# Binding a strand edge flanked by charges on a DUF4258 protein

This site on a DUF4258 domain-containing protein from Alphaproteobacteria asks a binder to handle exposed backbone, hydrophobic surface and mixed charges all at once. Polar groups that give up water need new partners, and a side chain drawn to one charge may be repelled by the next. Nothing here was assayed: all structures and effects on binding are model predictions.

Target: MREPERRIIEMRLEREKLERRIHELADVGEVAFGSHAIERMEERGISDVQVLRALKTGEIRGDVTPGDRPAEWKCKIVEKMRGMREIGVVTIVIRNKRLFIKTVEWEDLK

Starting 72-residue minibinder: MRVRQRLIEALEGKKELSVSIYMDDETRELDAYVLSVSEDRVKLREVKDGTVYIRPIERVLRVSLDGNVVRQ

The two are predicted to dock like this:
């Protein structure tokens, strides 16, 4: 296997590992909501139950980028809901041990 | 039970309290308002930055309200 192909496979595996970790952290309730996320949830009629469900079963969509501090990874988790609705949860994974929710949006309305 | 009752008192009185919560394999100290108390969970809004924590009540180890301290 050529070196570039190995790197693509390794990136895919790391992404899948992060996604699984997010599901685990959501299952045990290691989640905190930022004030901006709370404001967006109120404005958009998105409940904390819906956000927690999206974190437990959703998929990472888009890029995974470094957060503001060491050992932080920022990504968006997307969960399909009824009809055409999709909820997007912008999440920071902190030291692989807890989730901080930065904002929440209806992905299908973007 | 005494922790849960104190949380309810803070909620009903709309009072700031000091709490110790076990989270991320450590104990965290925060000043907060109680937003809700259910059978087994409490929703807390941290005064410092507005962060909301939804935690099992059993993981709230200490509450200080009006200078009165209770522990799990």
């Amino acid at each position: 296997m050529r070196e570039p192909e190995r790197r693509i496979i390794e990136m895919r595996l790391e992404r899948e590992k992060l996604e699984r970790r997010i599901h685990e952290l959501a299952d045990v309730g290691e989640v905190a909501f930022g004030s901006h996320a709370i404001e967006r949830m109120e404005e958009r009629g998105i409940s904390d139950v819906q956000v927690l469900r999206a974190l437990k079963t959703g998929e990472i969509r888009g890029d995974v980028t470094p957060g503001d501090r060491p050992a932080e990874w920022k990504c968006k988790i997307v969960e399909k809901m009824r009809g055409m609705r999709e909820i997007g949860v912008v999440t920071i994974v902190i030291r692989n041990k807890r989730l901080f929710i930065k904002t929440v949006e209806w992905e299908d309305l973007k | 039970m005494r922790v849960r009752q104190r949380l309810i008192e803070a909620l009903e009185g709309k009072k700031e309290l000091s709490v110790s919560i076990y989270m991320d394999d450590e104990t965290r100290e925060l000043d907060a308002y109680v937003l809700s108390v259910s059978e087994d969970r409490v929703k807390l809004r941290e005064v410092k930055d507005g962060t909301v924590y939804i935690r099992p009540i059993e993981r709230v180890l200490r509450v200080s309200l009006d200078g009165n301290v209770v522990r799990q």

Binder strand 4 pairs with the target backbone at F33. Nearby, the target presents acidic E30 and D48 and a basic patch of R95, K97 and R98. Substitutions are always in the binder, and each trial is compared with the current lead, initially the starting design.

## Trial 1

D49->M/T51->W/I54->K/R55->N is predicted to destabilize the complex. No reliable pose emerges. Binder D49 and T51 only graze the target, but I54 packs against target F33 and D48, and R55 forms a salt bridge with target E30. Putting charge at a packing position may be costly, though no substitution is isolated.

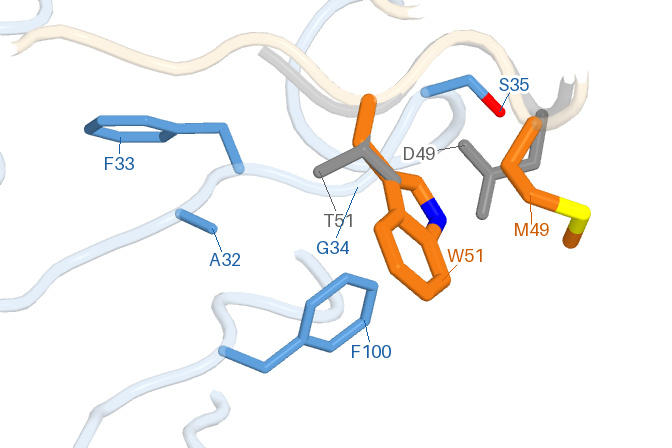
T51->W and D49->M, overlaid on the earlier pose near target A32, F33, S35 and F100, with old side chains gray, new ones orange and target residues blue. The close-ups each come from a single predicted structure, whose polar contacts are dashed; the description keeps to bonds found in a majority of the models.

## Trial 2

I21->L/M23->R is expected to give a much stronger binder, and becomes the current lead. Position 21 makes no lasting contact either way. Position 23 moves from target E30 to lie against R98, despite their like charges. The benefit may arise elsewhere: binder R41 now hydrogen-bonds to the backbone of target A26 and G29, and binder I54 extends the strand pairing to target V31.

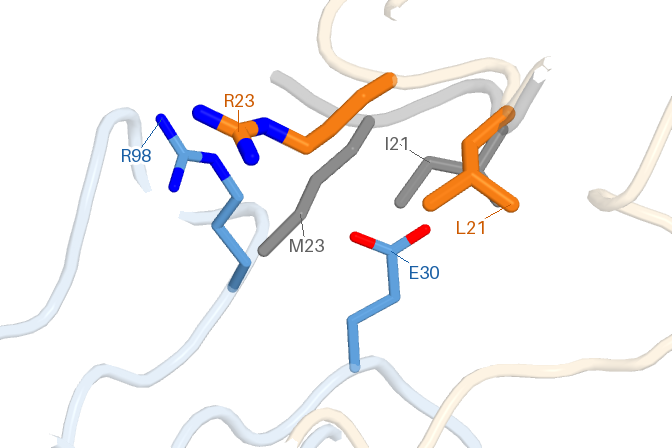
M23->R and I21->L with target E30 and R98, the old binder overlaid on the new pose.

## Trial 3

R41->W/I54->E is predicted to destabilize the complex severely, leaving its arrangement uncertain. Tryptophan cannot reproduce arginine's spread of hydrogen-bond donors, and glutamate puts charge where isoleucine meets hydrophobic target F33 and L52. Either could account for the loss.

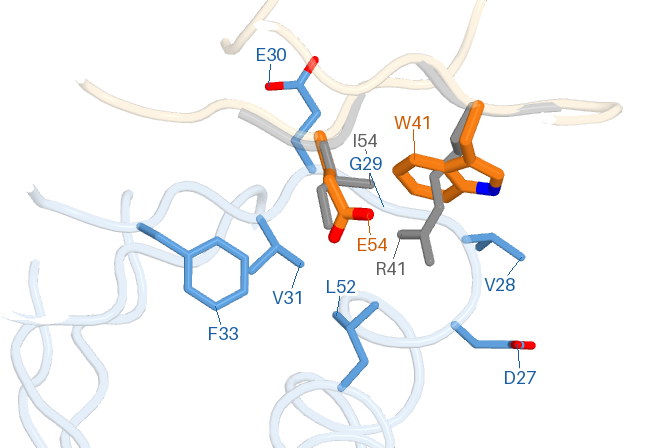
R41->W and I54->E, overlaid on the earlier pose near target D27 to V31, F33 and L52.

## Trial 4

A far weaker binder is expected from R23->A/T51->A. The model finds no dependable placement. Binder T51 only brushes target A32 and F33, whereas R23 rests on target R98. Lost packing could matter, as could alanine's poorer fit to strands.

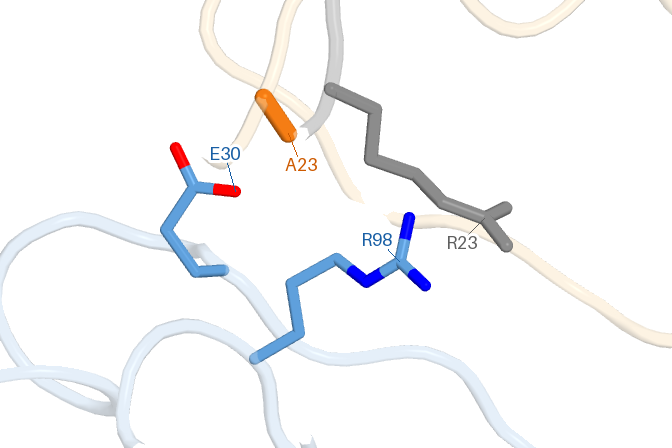
R23->A beside target E30 and R98.

## Trial 5

V52->R/P56->G is predicted to destabilize the complex greatly. Docking becomes uncertain. In the current lead, V52 pairs with the backbone of target F33 and packs against F33 and I38, while P56 rests on target G29. Charge on that hydrophobic patch and added backbone flexibility are both plausible liabilities.

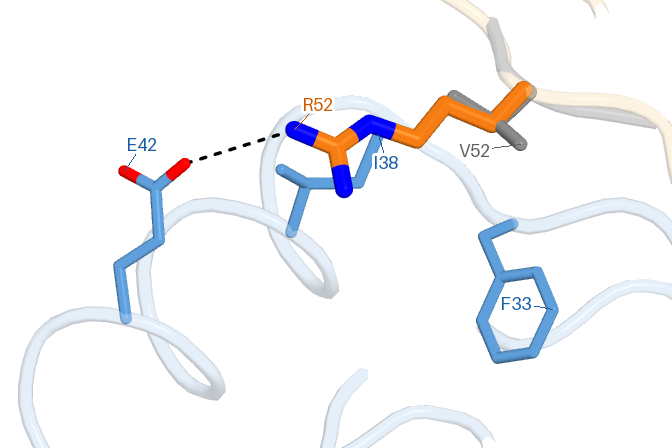
V52->R near target F33, I38 and E42.

## Trial 6

With R45->L/P56->N, the binder is expected to be weaker. Position 45 stays clear of the target. N56 trades proline's packing on target G29 for a hydrogen bond from its backbone to E30. Binder R41 shifts from target A26 and G29 to V28, and binder R55 loses its salt bridge to E30, so the new bond apparently fails to repay the rearrangement.

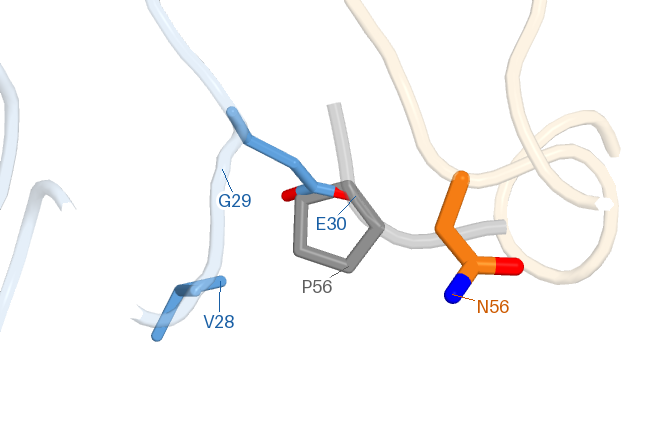
P56->N beside target V28, G29 and E30.

## Trial 7

D49->E/I54->F is predicted to destabilize the complex sharply. No trustworthy pose remains. Binder D49 is marginal, just reaching target S35, so suspicion falls on position 54. An aromatic ring may not fit where isoleucine sits against target F33 and L52.

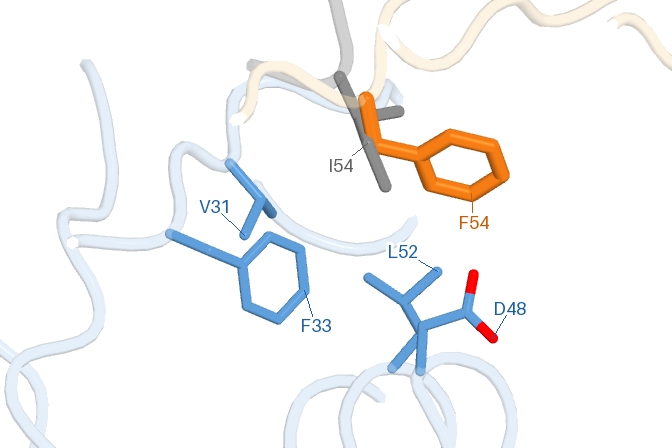
I54->F among target V31, F33, D48 and L52.

## Trial 8

R41->Q/R45->K/V52->L/Y53->R is expected to make a weaker binder. Q41 bonds to the backbone of target D27 and V28 instead of A26 and G29, and K45 makes no steady contact. L52 keeps the strand pairing but loses target I38, while R53 still covers target A32 but brings positive charge near R98. Binder I54 also loses its packing on target F33, so the cost may be shared.

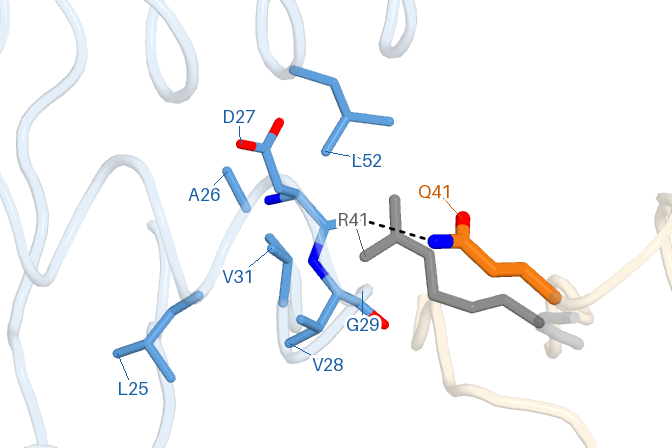
Q41, from R41->Q, beside target L25 to G29, V31 and L52.

## Trial 9

A large destabilization of the complex is predicted for V52->F/P56->W. The binder no longer docks convincingly. Rings replace compact residues lying against target F33, I38 and G29, which suggests crowding at one position or both.

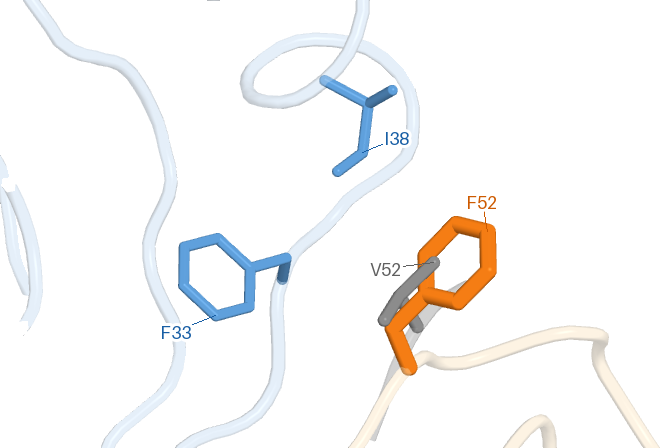
V52->F against target F33 and I38.

## Trial 10

R55->Y/R71->E is predicted to stabilize the complex substantially, and both substitutions carry forward. Y55 keeps the packing on target E30 without arginine's salt bridge, so that charge pair looks dispensable. Position 71 has no steady target contact before or after. The contacts do not explain so large a gain.

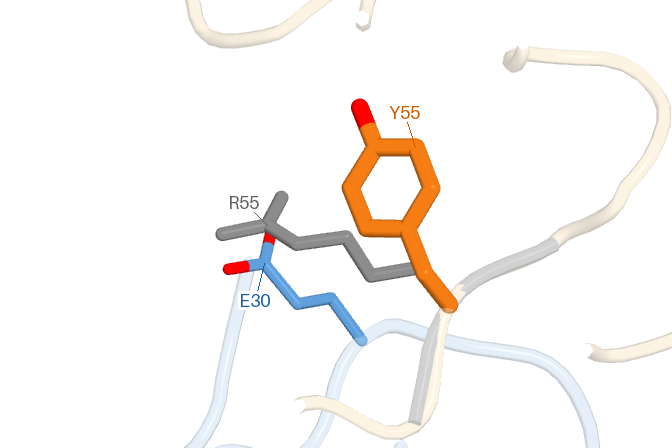
R55->Y beside target E30.

## Trial 11

R23->N/D24->S is expected to yield a much weaker binder. In the current lead, R23 forms a salt bridge with target E30, and D24 with target R98. N23 instead bonds to the backbone of E30 and K97, while S24 simply packs on K97. Binder D25 and E26 gain salt bridges to the basic patch, but R41 and P56 lose hold of target G29. The shift may cost more than those bridges return.

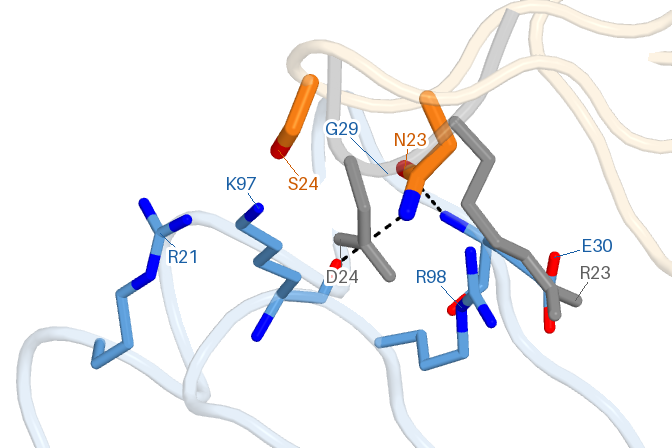
R23->N and D24->S near target E30, K97 and R98, the old binder overlaid on the new pose.

## Trial 12

For R41->S/V52->L, the prediction is a greatly destabilized complex. Its geometry is left unresolved. Serine is too short to replace an arginine that now reaches the backbone of target L25, A26, D27 and G29. L52 retained a pose in trial 8, which points toward position 41, although the backgrounds differ.

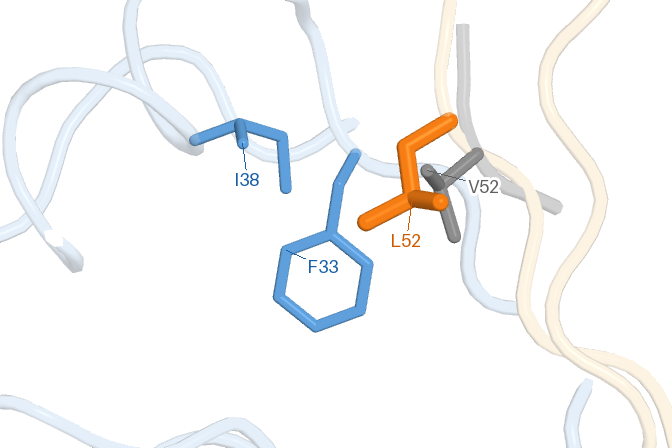
V52->L against target F33 and I38.

## Trial 13

R23->N/E26->R/E29->Y/Y55->I is expected to produce a stronger binder, and becomes the current lead. N23 hydrogen-bonds to target E30 and the K97 backbone, removing a positive charge beside R98. R26 packs on target R95 despite like charge, Y29 makes no steady contact, and I55 only skims E30. Binder R28 now forms the salt bridge to E30, while D24 gives up its bridge to R98 and packs on K97. Credit cannot be assigned, but N23 is evidently acceptable here, with D24 retained.

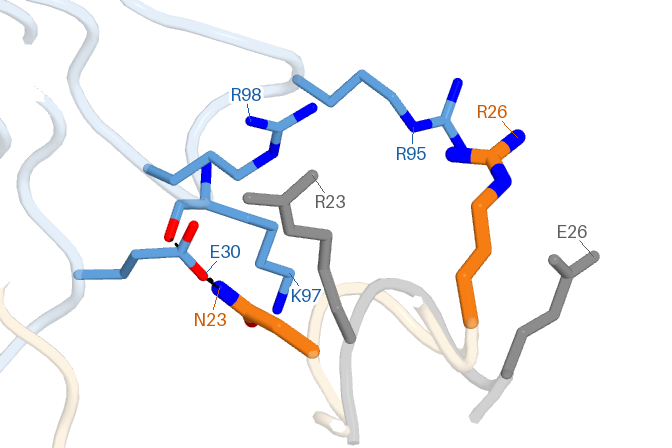
R23->N and E26->R with target E30, R95, K97 and R98.

## Trial 14

D24->Q/R28->Y/D49->T/V52->Y is predicted to destabilize the complex heavily. Q24 loses the salt bridge to target R95, Y28 loses the one to E30, and binder N23 releases the K97 backbone. T49 remains peripheral. Y52 keeps valine's contacts and adds a hydrogen bond to target D48, showing that a ring can fit here, but this apparently cannot offset the losses.

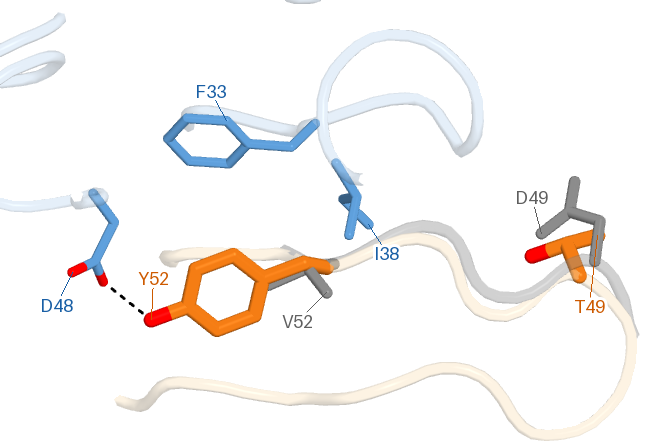
V52->Y and D49->T with target F33, I38 and D48.

## Trial 15

A weaker binder is expected with N23->D/D24->T. D23 gains a salt bridge to target R98 but forfeits the hydrogen bonds to E30 and K97. T24 loses target R95 and scarcely reaches K97. The acid's placement seems to matter, since the pair's net charge is unchanged.

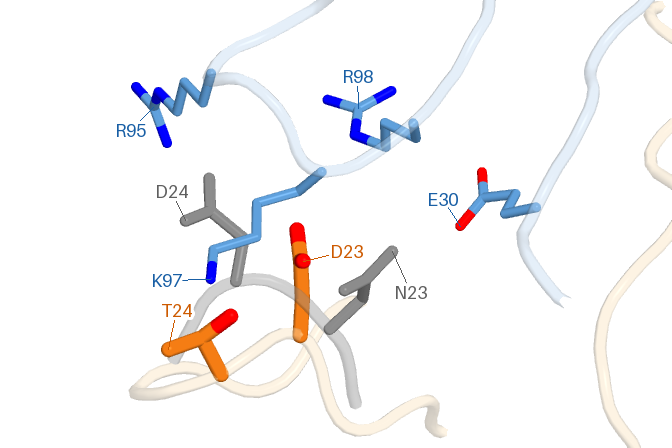
N23->D and D24->T with target E30, R95, K97 and R98.

## Trial 16

V52->I/V69->I leaves the predicted stability of the complex essentially unchanged, and the current lead stays. I52 preserves the strand pairing and packing on target F33 and I38, as suits another β-branched residue. Position 69 stays off the interface, and new packing of binder P56 on target E30 brings no evident benefit.

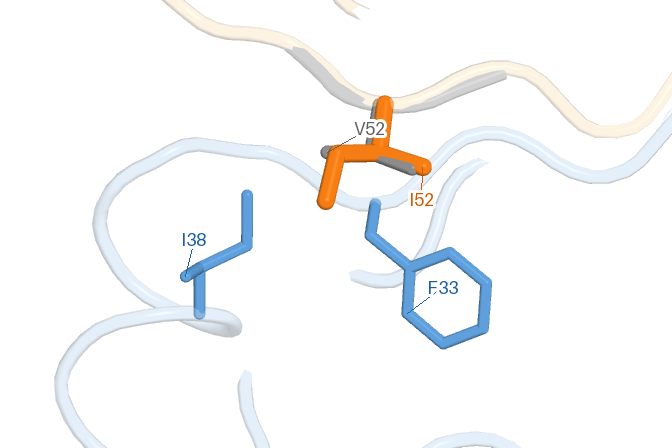
V52->I against target F33 and I38.

## What this target wants

The best design comes from trial 13. It has a confidently modelled interface and is expected to be a far stronger binder than the start, differing by I21->L/M23->N/E26->R/E29->Y/R55->I/R71->E.

Final design: MRVRQRLIEALEGKKELSVSLYNDDRTRYLDAYVLSVSEDRVKLREVKDGTVYIIPIERVLRVSLDGNVVEQ

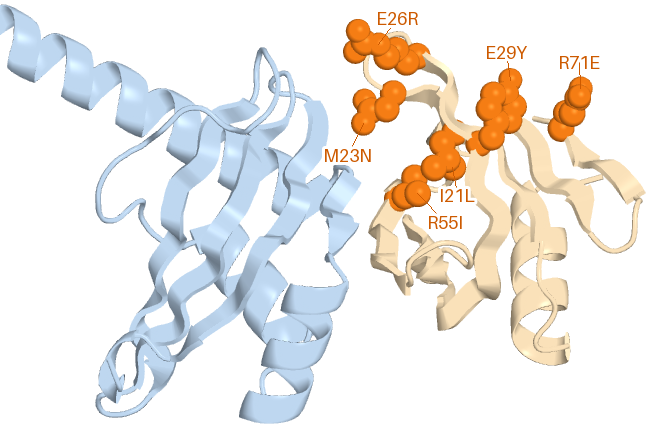
The final complex, with the target pale blue, the binder pale orange and side chains that differ from the start as orange spheres.

The predictions favor a binder strand paired with target V31 and F33, carrying valine or isoleucine at 52 and isoleucine at 54 to cover target F33, I38 and L52. Binder Y53 and P56 rest on target A32 and G29, while position 55 needs no charge.

Around that strand, they favor the long hydrogen-bond donor R41 against the backbone of target A26 to G29, and a polar residue such as asparagine at 23. Binder D24, R28 and K43 supply charge partners for target R95, E30 and D48, respectively.

Most substitutions were tested in combination, so the cautions are inferences: avoid charge at 52 or 54, a ring at 54, and replacing D24, R41 or P56. An added salt bridge is not favored when it comes at the expense of backbone hydrogen bonds and close packing.